User: The site on my target, a DUF4387 domain-containing protein from Pseudomonadota, mixes exposed hydrophobic side chains with lysines, arginines and a few acids. A binder has to cover the greasy parts without stranding the charges. I have a 70-residue minibinder to start from.

Target: MTTVPLSSLATVIRSKNAGPFLLTFDVMFEDAAHFDTVWESGRFTKPAMAELFGVEENAITSIFAVPRGQAIKVTMRRQLPQGKLGESDMYGCQQHAPLLDLAIPLRVA

Starting binder: DKEFIVNVDGVEYYVRLYQDPDGDWILEIEVYKDGKKYLFIIFIFKDDDDVDIWFGYKDDDGKLKYIFLN

Predicted starting complex, target first:
Amino acid sequence: MTTVPLSSLATVIRSKNAGPFLLTFDVMFEDAAHFDTVWESGRFTKPAMAELFGVEENAITSIFAVPRGQAIKVTMRRQLPQGKLGESDMYGCQQHAPLLDLAIPLRVA
Amino acid sequence: DKEFIVNVDGVEYYVRLYQDPDGDWILEIEVYKDGKKYLFIIFIFKDDDDVDIWFGYKDDDGKLKYIFLN
């Protein structure tokens, strides 16, 4: 089975604050087949996202697709990194990093 | 969701405006012209006190293109 990183299929992968307690991740595709492959991969479910980010499943509050816009939106409760002395680098701008290398299975005809 | 049709010079634009569960707004515009359907998608991302706007459209190959408007 061949996999590729999500970043090789998606055109945009970004994170943003959704109020003080939530983070939203946006994954946007220019290619409809890439969107379909990723959306149908089983990687964008609450259990899978919780495993990817290392959080409890209930921390993943929403997973929503906008099919006509070929976009996937994931919302997660903000996790506070209390175990370190430093601040988060760039104050959360890297929180989507686990998504960049998410392995997406390619279908073999 | 809000849906309406705008007619401009005989061309009908089918418009849908709605909010996703995260509070972001999506504006979809579908237009039928010369036997071909065109689709435009606008994402209005709210990030605390900021708004990011992405404009998407399908090109002749059927691929969706995005342009950042901000």
């Amino acid at each position: 089975m061949t996999t590729v990183p999500l970043s090789s299929l998606a055109t945009v992968i970004r994170s943003k604050n959704a109020g003080p307690f939530l983070l939203t991740f946006d994954v946007m595709f220019e290619d409809a087949a890439h969107f379909d492959t990723v959306w149908e991969s089983g990687r964008f479910t609450k259990p899978a996202m919780a495993e990817l980010f290392g959080v409890e499943e209930n921390a993943i509050t929403s997973i929503f697709a906008v099919p006509r816009g070929q976009a996937i939106k994931v919302t997660m409760r903000r996790q506070l990194p209390q175990g370190k002395l430093g601040e988060s680098d760039m104050y959360g701008c890297q929180q989507h990093a686990p998504l960049l290398d998410l392995a997406i299975p390619l279908r073999v005809a | 969701d809000k849906e309406f049709i705008v007619n401009v010079d005989g061309v009908e634009y089918y418009v849908r405006l709605y909010q996703d569960p995260d509070g972001d707004w999506i504006l979809e515009i579908e237009v039928y012209k010369d036997g071909k359907k065109y689709l435009f998608i606008i994402f209005i991302f709210k990030d605390d006190d900021d708004v990011d706007i992405w404009f998407g459209y399908k090109d002749d190959d059927g691929k969706l293109k995005y342009i950042f408007l901000n």

How do they meet?

Advisor: All structures and binding effects here are inferred by computation, not observed. The binder lays a sheet across the site, with I26, F43, F45, W54 and Y66 covering the area around target M28 and V66. Its acids pair with target R14, K16, R68 and K73, while its K63 and K65 pair with target D31 and E30.

User: The first step changes the binder's I to V at position 41 and D to N at position 47. How well does it bind afterwards?

Advisor: Probably about as well as before, so neither mutation is kept. On strand 4, the shorter valine still touches target G69 but lets go of R68. Binder residue 47 only grazes the target in either form.

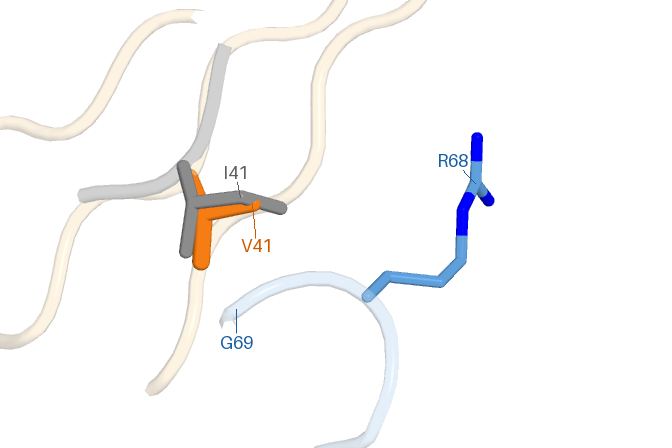
I to V at position 41, with the old side chain gray, the new one orange, and target R68 and G69 blue. Here and below, any dashes link polar atoms that lie close in one sampled model; only those that persist from model to model count as bonds in the text.

User: Is binding lost with D to E at positions 22 and 48, plus Y to F at position 66?

Advisor: No, it is predicted to be preserved, and the starting design stays. All three positions give up hydrogen bonds, to target T75, N17 and the G69 backbone respectively. New packing may compensate: E22 reaches target S62 and F64, E48 reaches G19, and F66 reaches F29 and E30.

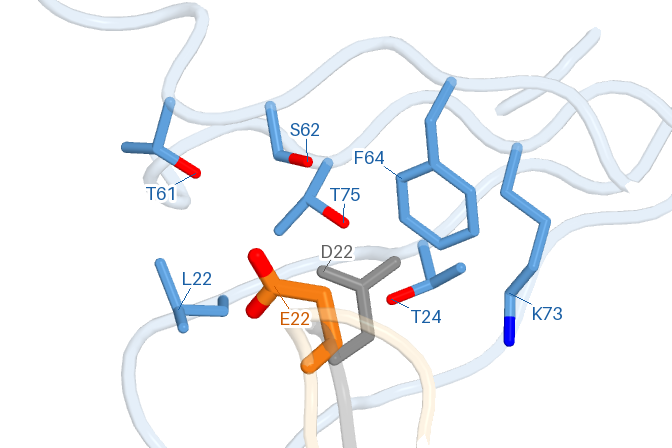
D to E at position 22, with target residues including T24, S62, F64 and T75.

User: Would E to G at position 28, with K to E at position 46, hurt binding?

Advisor: Yes, it is predicted to hurt. Binder E28 lies against target R68 and forms a salt bridge that glycine cannot make, whereas K46 is peripheral. Glycine also tends to weaken strands. The variant has no reliable modelled placement, so these explanations are tentative.

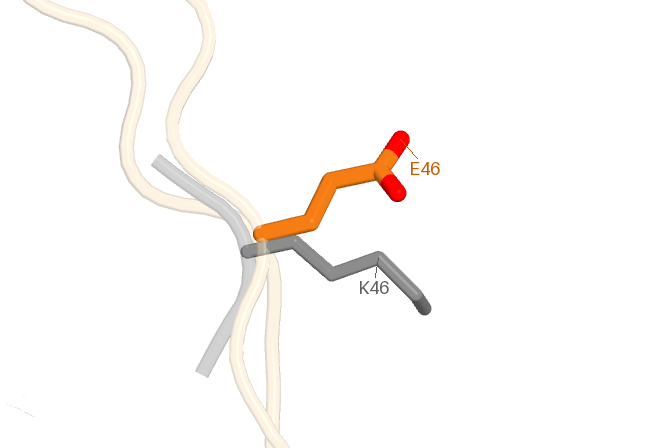
K to E at position 46, with no target residue near enough to draw.

User: Say whether E to D at position 30, with F to L at position 43, raises binding.

Advisor: It does in the prediction, making this the best design so far. Binder D30 keeps the salt bridge to target R68. F43 contacts target M28, V66, G69 and A71, while L43 merely brushes M28. Binder K65 and Y66 gain packing elsewhere, but the contacts do not clearly explain the gain or assign it to either mutation.

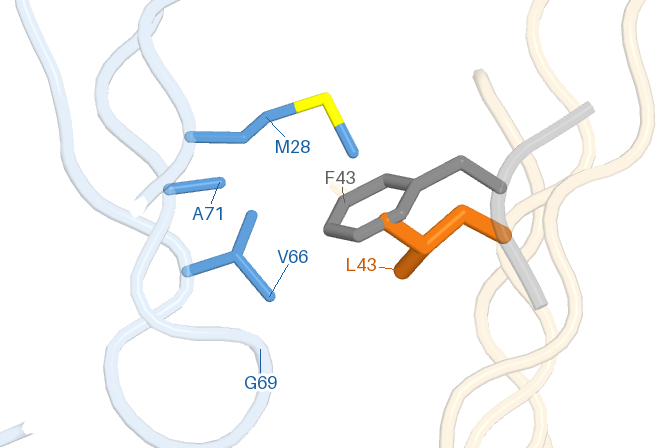
F to L at position 43, with target M28, V66, G69 and A71.

User: With L to N at position 64, does it bind more tightly or more loosely than that design?

Advisor: More loosely, by prediction. Binder L64, on strand 6, shares a backbone hydrogen bond with target E30 and rests against G69 and Q70. Polar asparagine may support that arrangement poorly, though the variant cannot be placed with confidence.

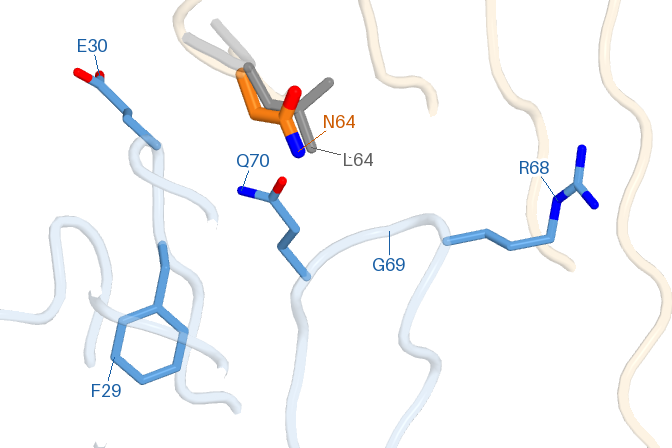
L to N at position 64, with target F29, E30, R68, G69 and Q70.

User: What verdict would you give N to I at position 7?

Advisor: Neutral; predicted binding is flat, and N7 stays. Neither residue at this strand 1 position makes lasting contact with the target.

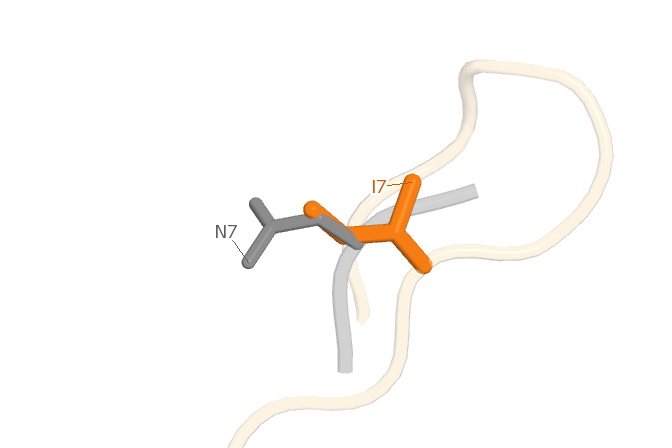
N to I at position 7, with no target residue near enough to draw.

User: After Y to I at position 66, how well does it bind?

Advisor: Probably less well than before. Binder Y66 touches target M28 and G69 and hydrogen bonds to the G69 backbone. Isoleucine keeps M28 but turns to target F29 and E30. The binder moves, losing salt bridges to target K73 and D31, which may matter more than the G69 bond, since the earlier F66 variant manages without that bond.

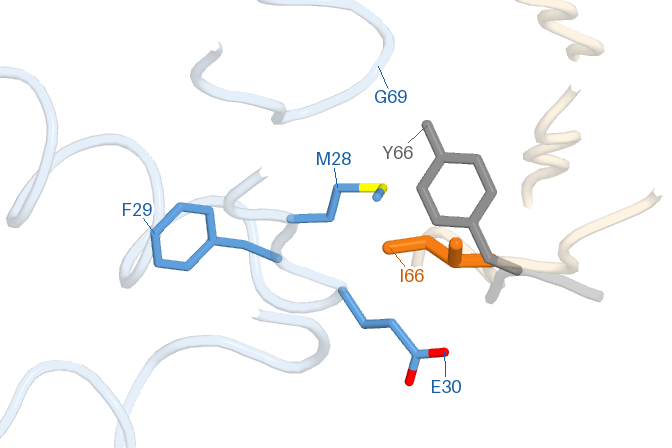
Y to I at position 66, with target M28, F29, E30 and G69.

User: Is binding lost with D to M at position 47?

Advisor: No, it is expected to hold, but the mutation is not kept. The aspartate skims target K16 and N17, and methionine finds no stable partner. Contacts gained and lost elsewhere may cancel out.

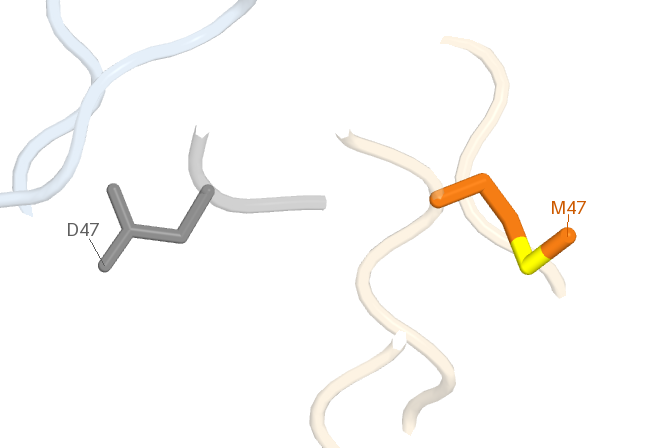
D to M at position 47, with the old binder overlaid on the new pose and no target residue near enough to draw.

User: Would D to N at position 47, on its own, hurt binding?

Advisor: No, it is predicted to help, and it joins the best design so far. Asparagine settles against target K16, which aspartate only skims. Removing the charge seems insufficient, given methionine's result, so a small polar amide may fit particularly well. The first step shows no such gain, but there it comes with V41 in a different background.

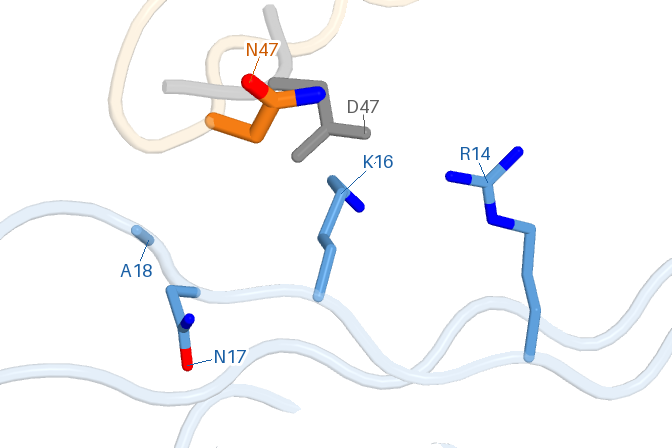
D to N at position 47, with target R14, K16, N17 and A18.

User: Say whether N to Q at position 47, with F to D at position 68, raises binding.

Advisor: It doesn't; predicted binding falls. Glutamine loses the contact with target K16, and binder D68 loses phenylalanine's faint touch on target R14. The binder repositions, and its D20, D22 and D24 all lose their salt bridges to target K73. Either mutation could be responsible.

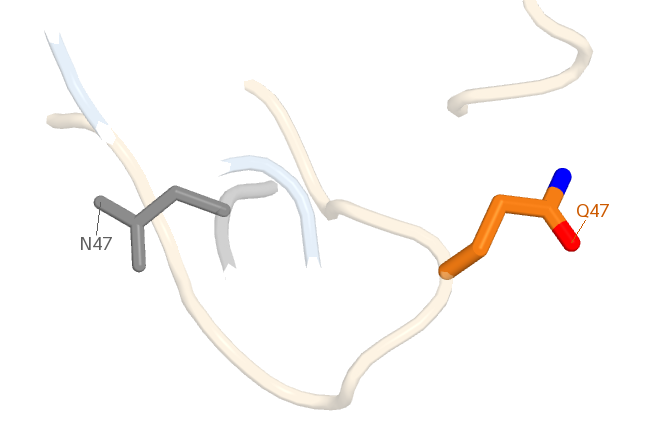
N to Q at position 47, with the old binder overlaid on the new pose and no target residue near enough to draw.

User: Does D to S at position 30 make binding tighter or looser?

Advisor: Looser, in the model. Binder D30, on strand 3, pairs with target R68, while uncharged serine has no regular partner. Both aspartate and glutamate make this bridge, suggesting that the charge is what counts.

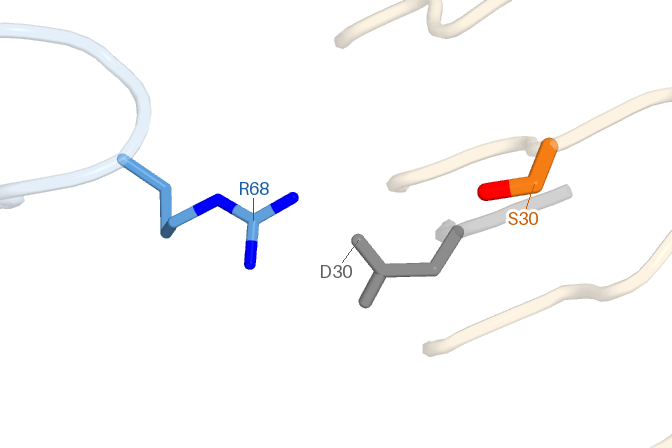
D to S at position 30, with target R68.

User: What is the verdict on D to V at position 48?

Advisor: Strongly unfavourable; predicted binding drops a long way. Binder D48 sits in a loop, hydrogen bonded to the backbones of target N17 and G19. Valine simply leans on G19, the binder shifts, and D20, D22 and D24 part from target K73. The polar loop contacts probably help position the whole sheet.

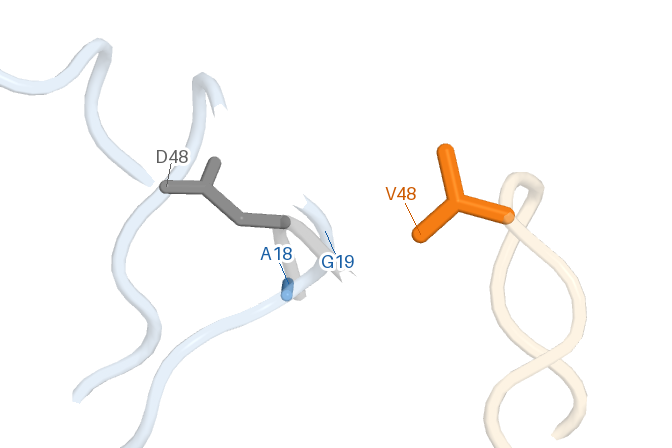
D to V at position 48, with target A18 and G19 and the old binder overlaid on the new pose.

User: After I to W at position 26 and K to W at position 37, how well does it bind?

Advisor: Probably less well. Binder W26 adds target G69 to its V66 contact, and W37 removes a positive charge near target R68. Yet the binder moves, bringing its D22 and D24 near the like-charged target D26 and losing a hydrogen bond to S62. Extra bulk may be the cause, though neither mutation is isolated.

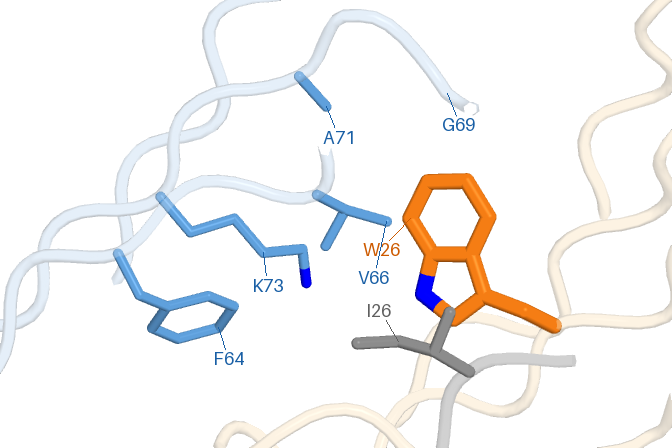
I to W at position 26, with target F64, V66, G69, A71 and K73.

User: Is binding lost with L to I at position 27?

Advisor: No, a gain is predicted, and this becomes the best design so far. Neither residue engages the target, so contacts do not explain it. Isoleucine favours strands and might steady strand 3, which carries binder I26, E28 and D30.

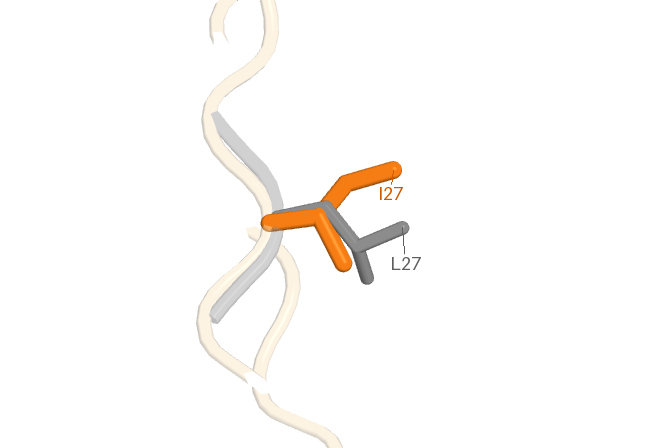
L to I at position 27, with no target residue near enough to draw.

User: Would Y to H at position 66 hurt binding?

Advisor: Yes, it is predicted to hurt badly. Histidine stays on target M28 but loses the hydrogen bond to G69 and lies against F29 and E30. Binder Y18 also leaves target F64, so the damage may reflect changes across the interface.

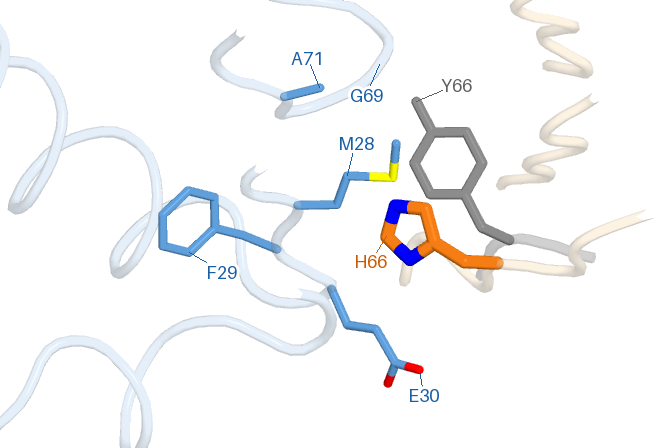
Y to H at position 66, with target M28, F29, E30, G69 and A71.

User: Say whether binding rises with F to Y at position 45, Y to H at position 66 and F to K at position 68 together.

Advisor: It does, by prediction, and all three enter the best design so far. Binder Y45 keeps phenylalanine's contacts with target D26 and K73. Binder K68 lies more fully against target R14, despite their like charges. Here H66 retains the hydrogen bond to the target G69 backbone. Its effect evidently depends on the accompanying mutations, although neither can be credited alone.

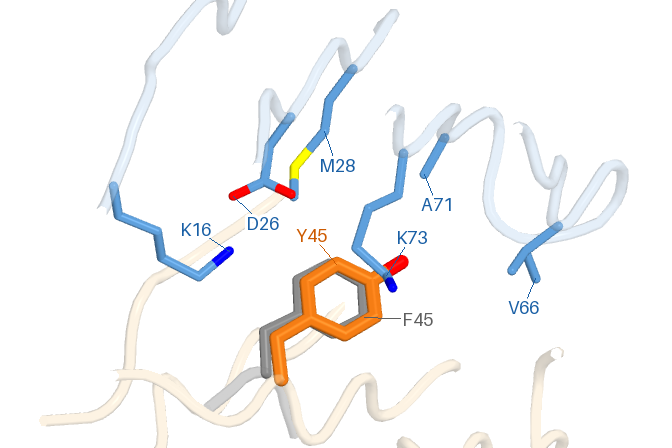
F to Y at position 45, with target K16, D26, M28, V66, A71 and K73.

User: Is binding tighter or looser with E to I at position 28, D to Y at position 48 and D to H at position 52?

Advisor: Far looser, according to the model. Binder I28 and H52 lose the salt bridges to target R68 and R14. Y48 trades hydrogen bonds with target N17 and G19 for packing against G19 and P20. All three still touch the target, suggesting that packing cannot replace this set of polar interactions.

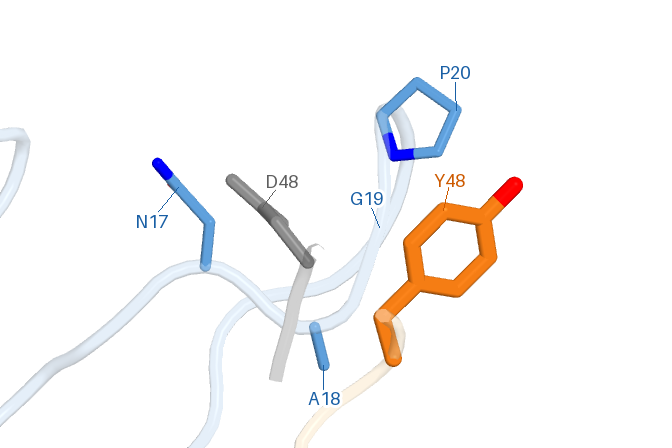
D to Y at position 48, with target N17, A18, G19 and P20.

User: What verdict would you give W to Y at position 54?

Advisor: Unfavourable; computed binding goes down. On strand 5, binder W54 spans target R14 and M28, while tyrosine here reaches only M28. The smaller ring probably covers this patch less well.

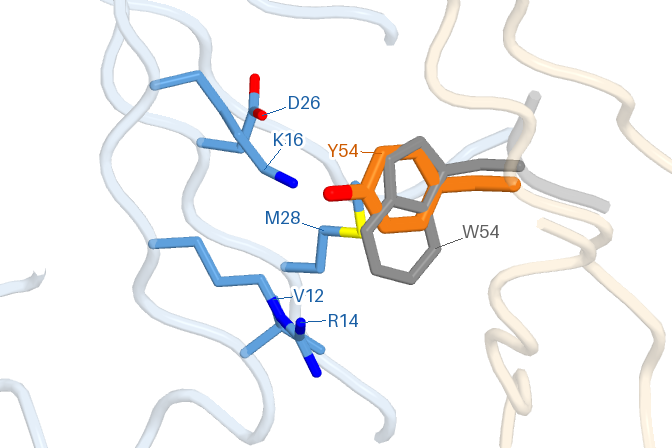
W to Y at position 54, with target V12, R14, K16, D26 and M28.

User: After I to L at position 27, D to S at position 30 and W to Y at position 54, how well does it bind?

Advisor: Probably far less well. Binder S30 loses the bridge to target R68, L27 remains out of contact, and Y54 this time touches both target R14 and M28. Each is the less favoured residue in an earlier single comparison, so their costs plausibly add up.

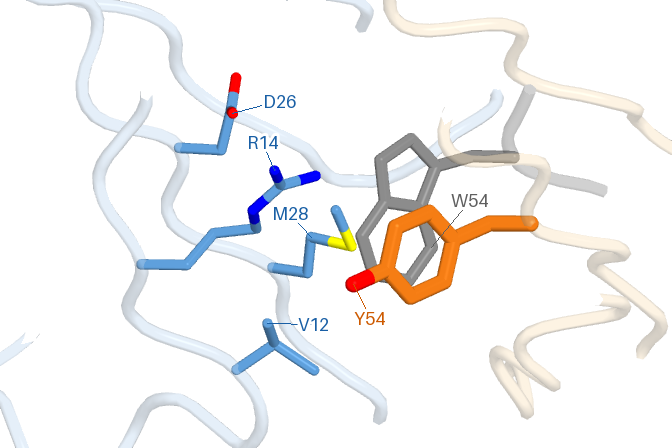
W to Y at position 54, with target V12, R14, D26 and M28.

User: Which design is best overall?

Advisor: The one carrying D30, L43, N47, I27, Y45, H66 and K68. It is predicted to bind far better than the start, with a confidently modelled interface.

Final binder: DKEFIVNVDGVEYYVRLYQDPDGDWIIEIDVYKDGKKYLFIILIYKNDDDVDIWFGYKDDDGKLKHIKLN

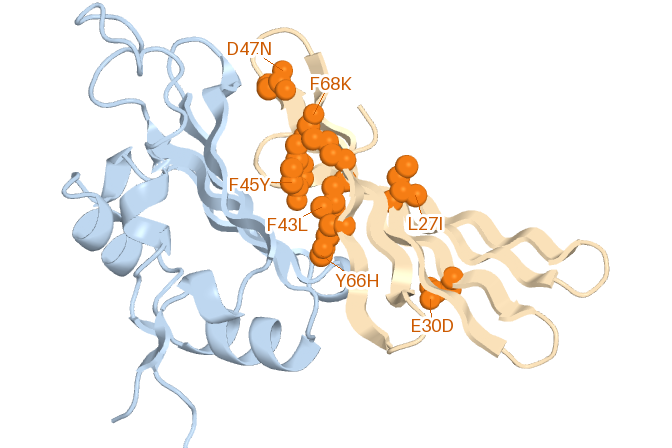
The final complex, with the target pale blue, the binder pale orange, and side chains that differ from the start as orange spheres.

User: What does this target want from a binder?

Advisor: The predictions favour acids facing its basic residues: binder positions 20, 22 and 24 around target K73, 28 and 30 at R68, and 52 at R14. They also favour short polar side chains, binder N47 and D48, beside target K16, N17 and G19.

For packing, the preferred design uses aliphatic residues at binder 26 and 43 over target V66, leucine at 64 by G69, an aromatic at 45 by K73, and tryptophan at 54 across R14 and M28. Position 66 suits a ring that covers target M28, preferably also hydrogen bonding to G69, with histidine favoured only alongside Y45 and K68. Away from the interface, isoleucine is preferred to leucine at 27.

The predictions argue against stripping the acids that face target R68, making binder 48 hydrophobic, shrinking 54, or putting asparagine at 64 or isoleucine at 66.